# Mutating a nanobody against a HicB family protein

The starting design was a nanobody (VHH) that sat with all three CDR loops against a bacterial HicB family protein.

Target sequence: MANDQNHFEFTGLIFKDGNSFVSLCLEVDVASQGRTVREAKKMLAEAVSLYLETCFENGIPHLRPVPREEDPRVGQPESLVEHFPLKVDFKVHAFA

Starting nanobody: QLQLQESGPGLVKPSETLSLTCTVSGGSIILGRSFWGWIRQPPGKGLEWIGHINFFGGTNYEPSLENRVTISVDTSKNQFSLKLSSVTAADTAVYYCARMLGTRFIYHRGQGTLVTVSS

Folding the sequences together gives this model.
């Protein structure tokens, strides 16, 4: 029986995008969106959890940082709404 | 190097459905960047965002087009597509597929394909 991998903390960013918000996880280059900041954070956590599950199930390294040239903080810093710790709880399911 | 290539008919009759496919190479839609979208440029006008699909949960469409647009993904072919129904001459434009963040950050874009709506 494999031990659960269960706690990750990453860097989350929220950007204004018209009447909605875009969320981005810097360490794994996963993005999501929401009509509110709260929704964008929630959807990002769910997206990162699914990404990690895919990586672990397939033996793929999960760290894939956003390239500097694609970081919106560099290109459009005025759109940044929030920088936050993104906490993701994740369980690895062993399949035989 | 991530590369995007549009394909589909260049001529569509009024009232019919415009259908385009974007083939992605050099990266996986499933494990890559999360926003895959379509943009267009009508003659003499600026770029218009049409919509995008997020691998993990959904589509988002320009409100004025929402009732006519469908964007979908075929993960087995590493492709995503656009269907725009009930076209008129106003839908004539150069159509681009793109990897993007939200509606404003375009990181990779195809060369574009002209679609003309004409009888």
């Amino acid at each position: 029986m494999a031990n659960d991998q269960n706690h990750f903390e990453f860097t989350g960013l929220i950007f204004k995008d018209g009447n909605s918000f875009v969320s981005l996880c810097l360490e794994v280059d996963v993005a999501s969106q929401g009509r509110t900041v709260r929704e964008a954070k929630k959807m990002l956590a769910e997206a990162v959890s699914l990404y990690l599950e895919t990586c672990f199930e397939n033996g793929i390294p999960h760290l894939r940082p956003v390239p500097r040239e694609e970081d919106p903080r560099v290109g459009q810093p005025e759109s940044l709404v929030e920088h936050f710790p993104l906490k993701v709880d994740f369980k690895v399911h062993a399949f035989a | 190097q991530l590369q995007l290539q549009e394909s589909g008919p260049g001529l569509v009759k009024p009232s019919e459905t415009l259908s385009l496919t974007c083939t992605v190479s050099g990266g996986s839609i499933i494990l890559g960047r999360s926003f895959w979208g379509w943009i267009r440029q009508p003659p003499g006008k600026g770029l218009e965002w049409i919509g995008h699909i997020n691998f993990f949960g959904g589509t988002n469409y320009e409100p004025s087009l929402e009732n006519r647009v469908t964007i979908s993904v075929d993960t087995s072919k590493n492709q995503f597509s656009l269907k725009l129904s009930s076209v008129t001459a106003a839908d004539t434009a150069v159509y681009y597929c793109a990897r993007m963040l939200g509606t404003r950050f375009i990181y990779h874009r195809g060369q574009g394909t002209l679609v003309t709506v004409s009888s």

All structures and binding outcomes here were computed, not measured. Numbering runs sequentially along each chain, without an antibody scheme.

The nanobody's R33 and R99 formed salt bridges with an acidic patch, target D29 and E70. F35 lay on the target's A31–Q33 strand and F56 against a helix, while CDR3 reached target D17, V22, P72 and Q76.

## Design 1: R33Y

In CDR1, R33 paired with target D29 and E70 but also sat near the target's positive R64. According to the prediction, R33Y bound far worse than the start. It had no reliable pose, but removing salt bridges without replacing the charge probably hurt.

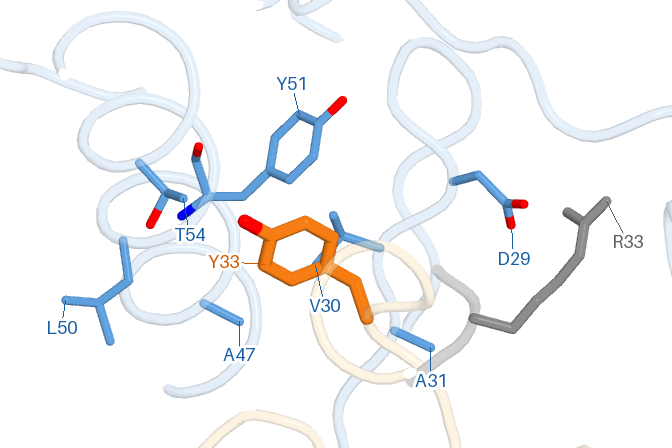
R33Y overlaid on the earlier pose near target D29, V30 and Y51, with the old side chain gray, the new one orange and target residues blue. In every panel, a dashed line is a polar contact in that particular model; some don't hold up in repeat predictions, and the text doesn't count them.

## Design 2: L31Y+T103N

The backbone of L31 in CDR1 hydrogen-bonded to target R64, and T103 in CDR3 bonded to target D17 through backbone and side chain. Predicted binding trailed that of the start. The variant could not be placed confidently, leaving either larger side chain a possible cause.

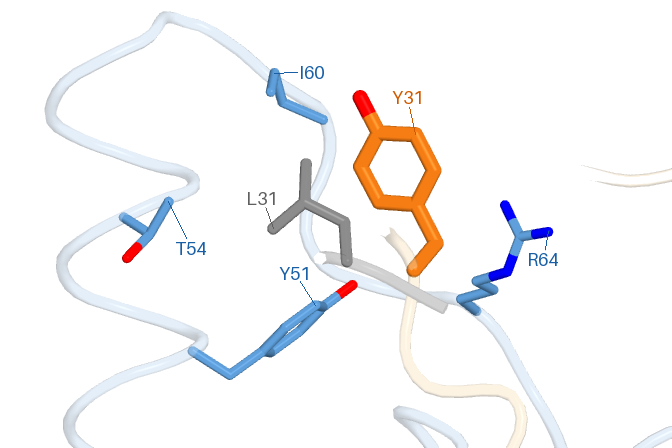
L31Y beside target Y51, T54, I60 and R64.

## Design 3: R99S+Y107T

In CDR3, R99 bridged to target D29 and E70, while Y107 rested on E70 and bonded to its backbone. Once both mutations were made, the modelled interaction was undermined. S99 made no lasting contact, T107 still touched target E70, and the nanobody's H108 gained a hydrogen bond to it. That was probably a poor exchange for the salt bridges.

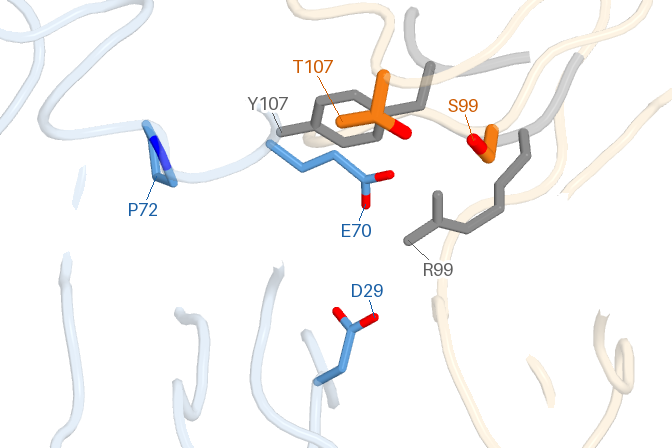
R99S and Y107T near target D29, E70 and P72.

## Design 4: N60Q+G102V

N60 in CDR2 only grazed target Q33, as G102 in CDR3 did target D17 and V22. The prediction had this variant binding far worse than the start, with no dependable pose. Valine may have crowded the loop or restricted a shape that glycine allows, though N60Q could also be responsible.

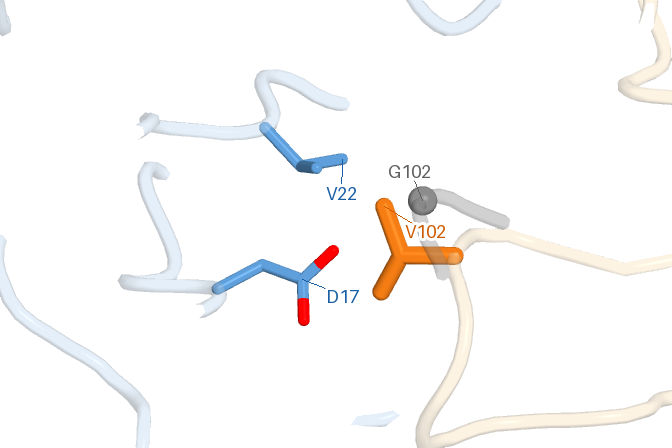
G102V beside target D17 and V22.

## Design 5: F56D+Y107T

F56 in CDR2 leaned on the target helix at A47 and L50, and Y107 on target E70. Computed binding fell far behind that of the start, which remained the best design so far. No convincing pose emerged. A carboxylate against a nonpolar surface is a plausible penalty, but its effect was not separated from Y107T.

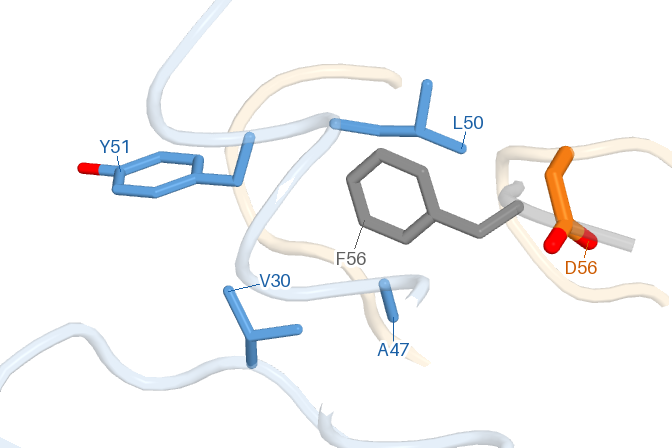
F56D overlaid on the earlier pose near target V30, A47, L50 and Y51.

## Design 6: R33Y+Y107R

Both old residues touched the acidic patch, R33 through salt bridges and Y107 at target E70. With the pair mutated, the predicted interaction was strengthened, and this became the best design so far.

R107 now bridged to target D29 and E70, and H108 bonded to E70. Y33 settled against target V30 and Y51 and made a backbone-to-backbone hydrogen bond with target A31. Meanwhile F56 lost target L50, and R99 lost target E70.

R33Y alone had fared very poorly, so context mattered. Most likely R107 took over the charge pairing, letting position 33 serve a more hydrophobic surface without a positive charge near target R64.

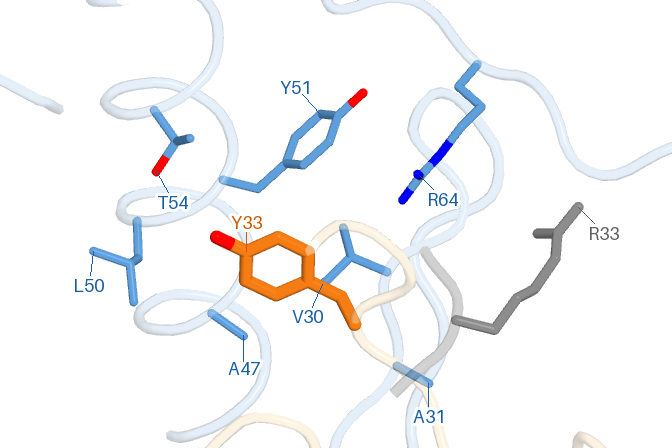
R33Y near target V30, A31, Y51 and R64, with the old binder overlaid on the new pose.

## Design 7: G57E+T103S

G57 in CDR2 had no consistent contact, while T103 touched and hydrogen-bonded to target D17. According to the prediction, the variant bound better than design 6, and both mutations were carried forward.

E57 lay against target S32 and hydrogen-bonded to it, S103 kept the bonds to target D17 with less packing, and F55 lost contact with target A47. The added bond on the strand may explain the gain, although neither mutation was tried alone.

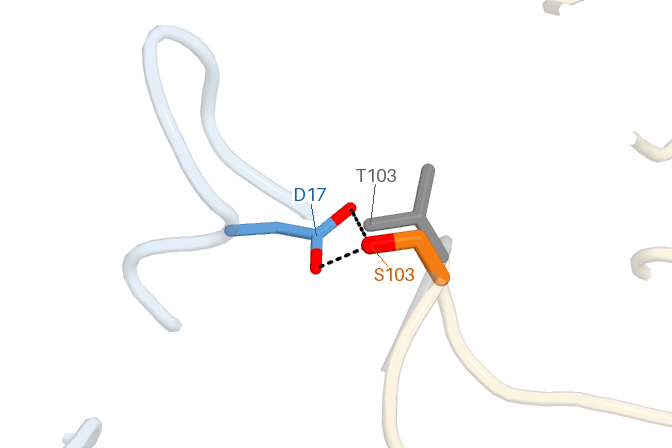
T103S beside target D17.

## Design 8: R104N

R104 in CDR3 formed a salt bridge with target D17. Predicted binding by R104N resembled that of design 7, so arginine stayed. N104 hydrogen-bonded to the same aspartate, suggesting that a neutral polar partner was enough.

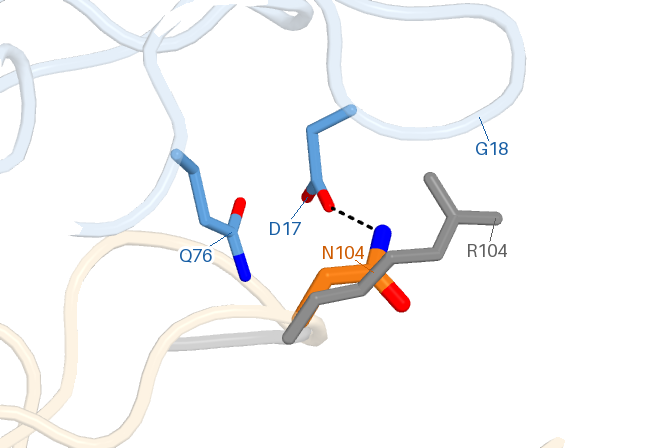
R104N near target D17, G18 and Q76.

## Design 9: R99K+R104H

R99 paired with target D29, and R104 with target D17. After both mutations, the modelled interaction was preserved as in design 7, and neither was kept. K99 reached target D29 and E70, while H104 touched and hydrogen-bonded to target D17. Each replacement apparently did its predecessor's job.

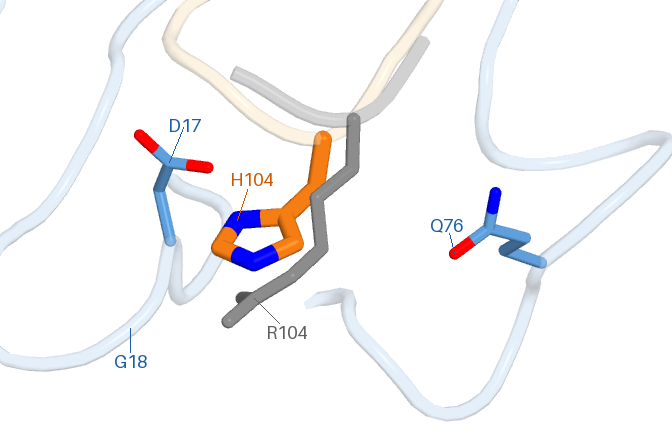
R104H near target D17, G18 and Q76.

## Design 10: N54L

N54 in CDR2 only brushed target A31. Computed binding by N54L surpassed that of design 7, making it the best design so far. L54 packed against target S32 and Q33, while F35 gave up its contact with S32. Even polar strand residues offer carbon surface, and leucine probably covered it without the cost of burying an amide.

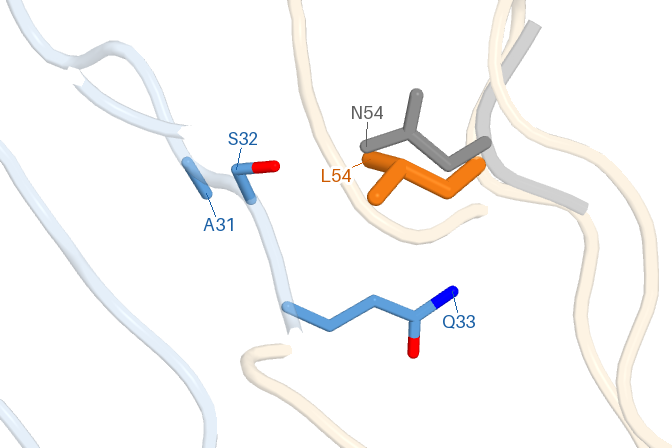
N54L beside target A31, S32 and Q33.

## Design 11: F35L+G102D

F35 in CDR1 covered target V22, A31 and Q33, and G102 lightly touched target D17 and V22. The variant was predicted to bind far worse than design 10.

L35 hardly reached target A31. D102 bonded to target Q76 but pressed its negative charge against target D17, and nearby L101 and F105 lost some packing. Reduced strand coverage and charge repulsion could both have contributed.

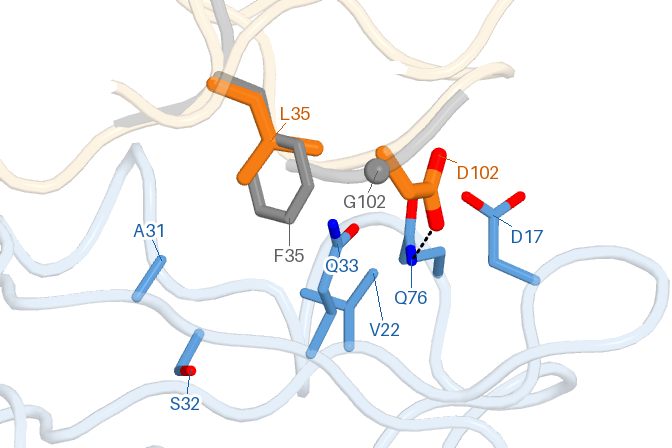
F35L and G102D near target D17, V22, A31, Q33 and Q76.

## Design 12: G32E+Y33F

In CDR1, the G32 backbone bonded to target R64, and Y33 contacted target V30, A47 and Y51. With these mutations, the predicted interaction stayed about level with design 10, which was retained.

E32 formed a salt bridge with target R64. F33 kept the backbone bond to target A31 and lay against target V30, L50 and Y51. The tyrosine hydroxyl therefore looked dispensable, and the added salt bridge brought no evident net benefit.

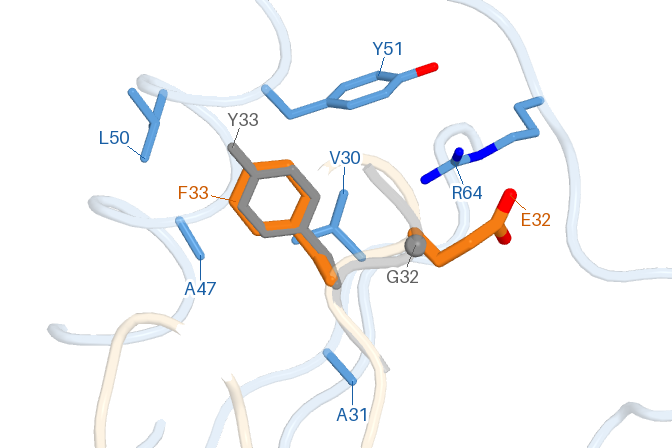
G32E and Y33F near target V30, A31, Y51 and R64.

## Design 13: G32A+L54I

G32 bonded through its backbone to target R64, and L54 covered target S32 and Q33. According to the prediction, the variant bound much like design 10, and it was not adopted. A32 kept the backbone bond and I54 still touched target Q33, so these conservative changes seemingly preserved what mattered.

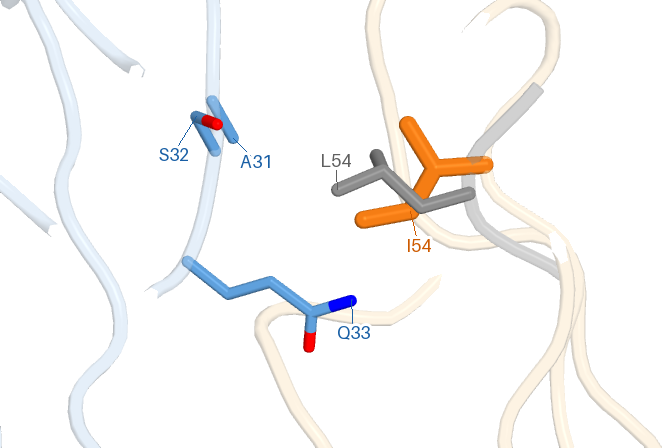
L54I beside target A31, S32 and Q33.

## Design 14: F35I+F105N

F35 sat on target V22, A31 and Q33, while F105 in CDR3 spread over target E70, P72, G75 and Q76. Modelled binding trailed that of design 10. I35 lost target Q33, and N105 held only target Q76. Losing the broad aromatic faces probably outweighed E57's new contacts with target Q33 and M43, though each mutation's share is unknown.

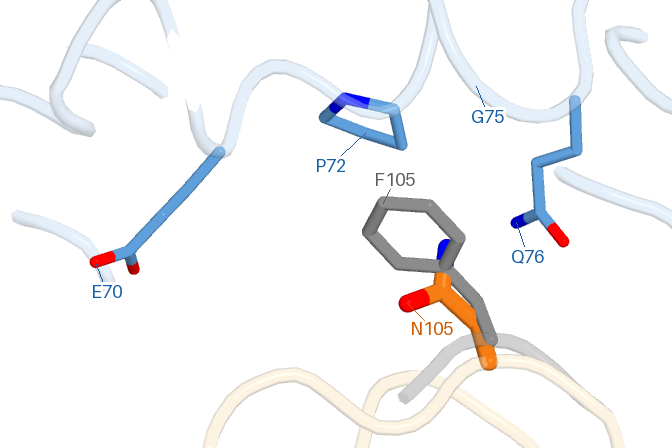
F105N near target E70, P72, G75 and Q76.

## Design 15: L101D

L101 in CDR3 nestled among target F15, V22, L24 and P72. Once L101D was made, the computed interaction was roughly preserved, and design 10 stayed the best design so far. Of those partners, D101 kept only F15, while R107 gained packing against target E70. A charge in such nonpolar surroundings would usually be costly, and the contacts do not explain the tolerance.

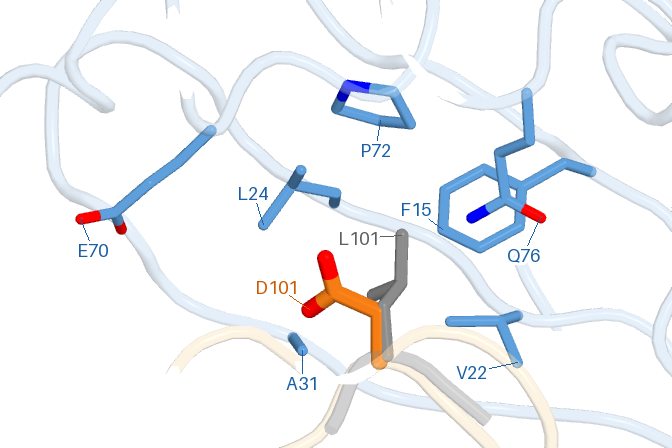
L101D near target F15, V22, L24 and P72.

## Design 16: Y33I+L54N

Y33 lay against target V30, A47 and Y51, and L54 against target S32 and Q33. The prediction had this variant binding worse than design 10.

I33 no longer reached target Y51, N54 merely skimmed target A31, and the backbones of L31 and G32 lost their bonds to target R64. Undoing N54L probably accounted for some of the drop, and losing the ring at 33 may have added to it.

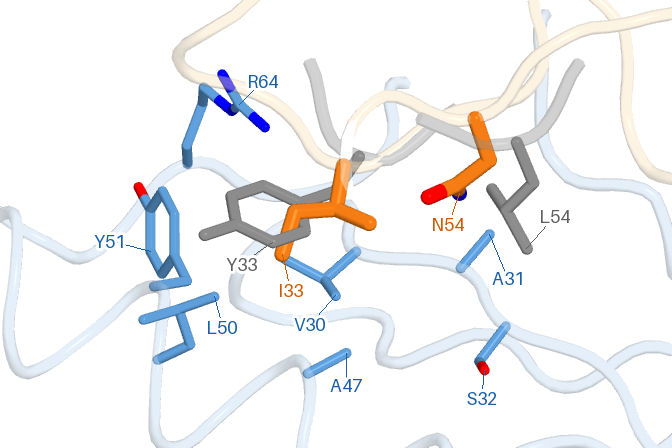
Y33I and L54N near target V30, A31, S32, Y51 and R64.

## Design 17: R107G

R107 formed salt bridges with target D29 and E70. Predicted binding by R107G fell short of design 10. Glycine scarcely touched target E70, and although R99 picked up a bridge to it, that apparently could not replace a second positive side chain at the patch.

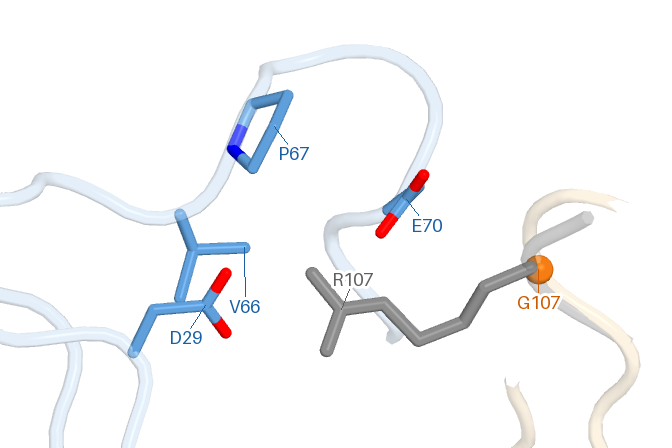
R107G near target D29, V66, P67 and E70.

## Design 18: S103Y+R107V

S103 hydrogen-bonded to target D17, and R107 paired with target D29 and E70. With both mutated, the modelled interaction was severely undermined relative to design 10.

Y103 rested on target D17 without the hydrogen bonds, and V107 made only glancing contact with target E70. The pose shifted, with G32 losing its bond to target R64 and N60 its bond to target Q33. Removing two polar anchors together was the likely cause.

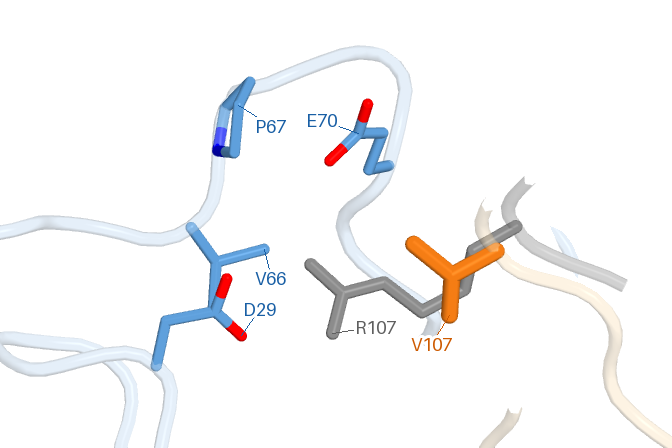
R107V near target D29, V66, P67 and E70.

## The final design: R33Y+N54L+G57E+T103S+Y107R

Design 10 was the best overall, with a confidently modelled interface and far better predicted binding than the start.

Final nanobody: QLQLQESGPGLVKPSETLSLTCTVSGGSIILGYSFWGWIRQPPGKGLEWIGHILFFEGTNYEPSLENRVTISVDTSKNQFSLKLSSVTAADTAVYYCARMLGSRFIRHRGQGTLVTVSS

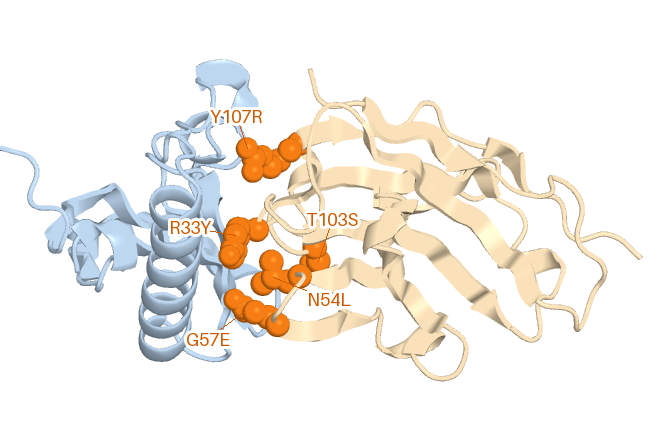
The final complex, with the target pale blue, the nanobody pale orange and side chains that differ from the start as orange spheres.

## What this target wants from a binder

The predictions favored two positive side chains facing target D29 and E70, best supplied by R107 and either arginine or lysine at 99. With R107 present, they favored tyrosine or phenylalanine at 33, against target V30 and Y51.

Along the target's A31–Q33 strand, the preferred designs carried F35, leucine or isoleucine at 54, and E57 bonding to target S32. In CDR3 they had a small hydroxyl residue at 103 for target D17, and F105 over target P72. Much of this evidence came from paired mutations, so individual preferences are tentative. Positions 32, 101 and 104 tolerated the replacements tried.

The predictions argued against removing positive charge from the acidic patch without replacing it. They also disfavored combinations that enlarged residue 102 or 103, or gave up the rings at 35, 56 or 105.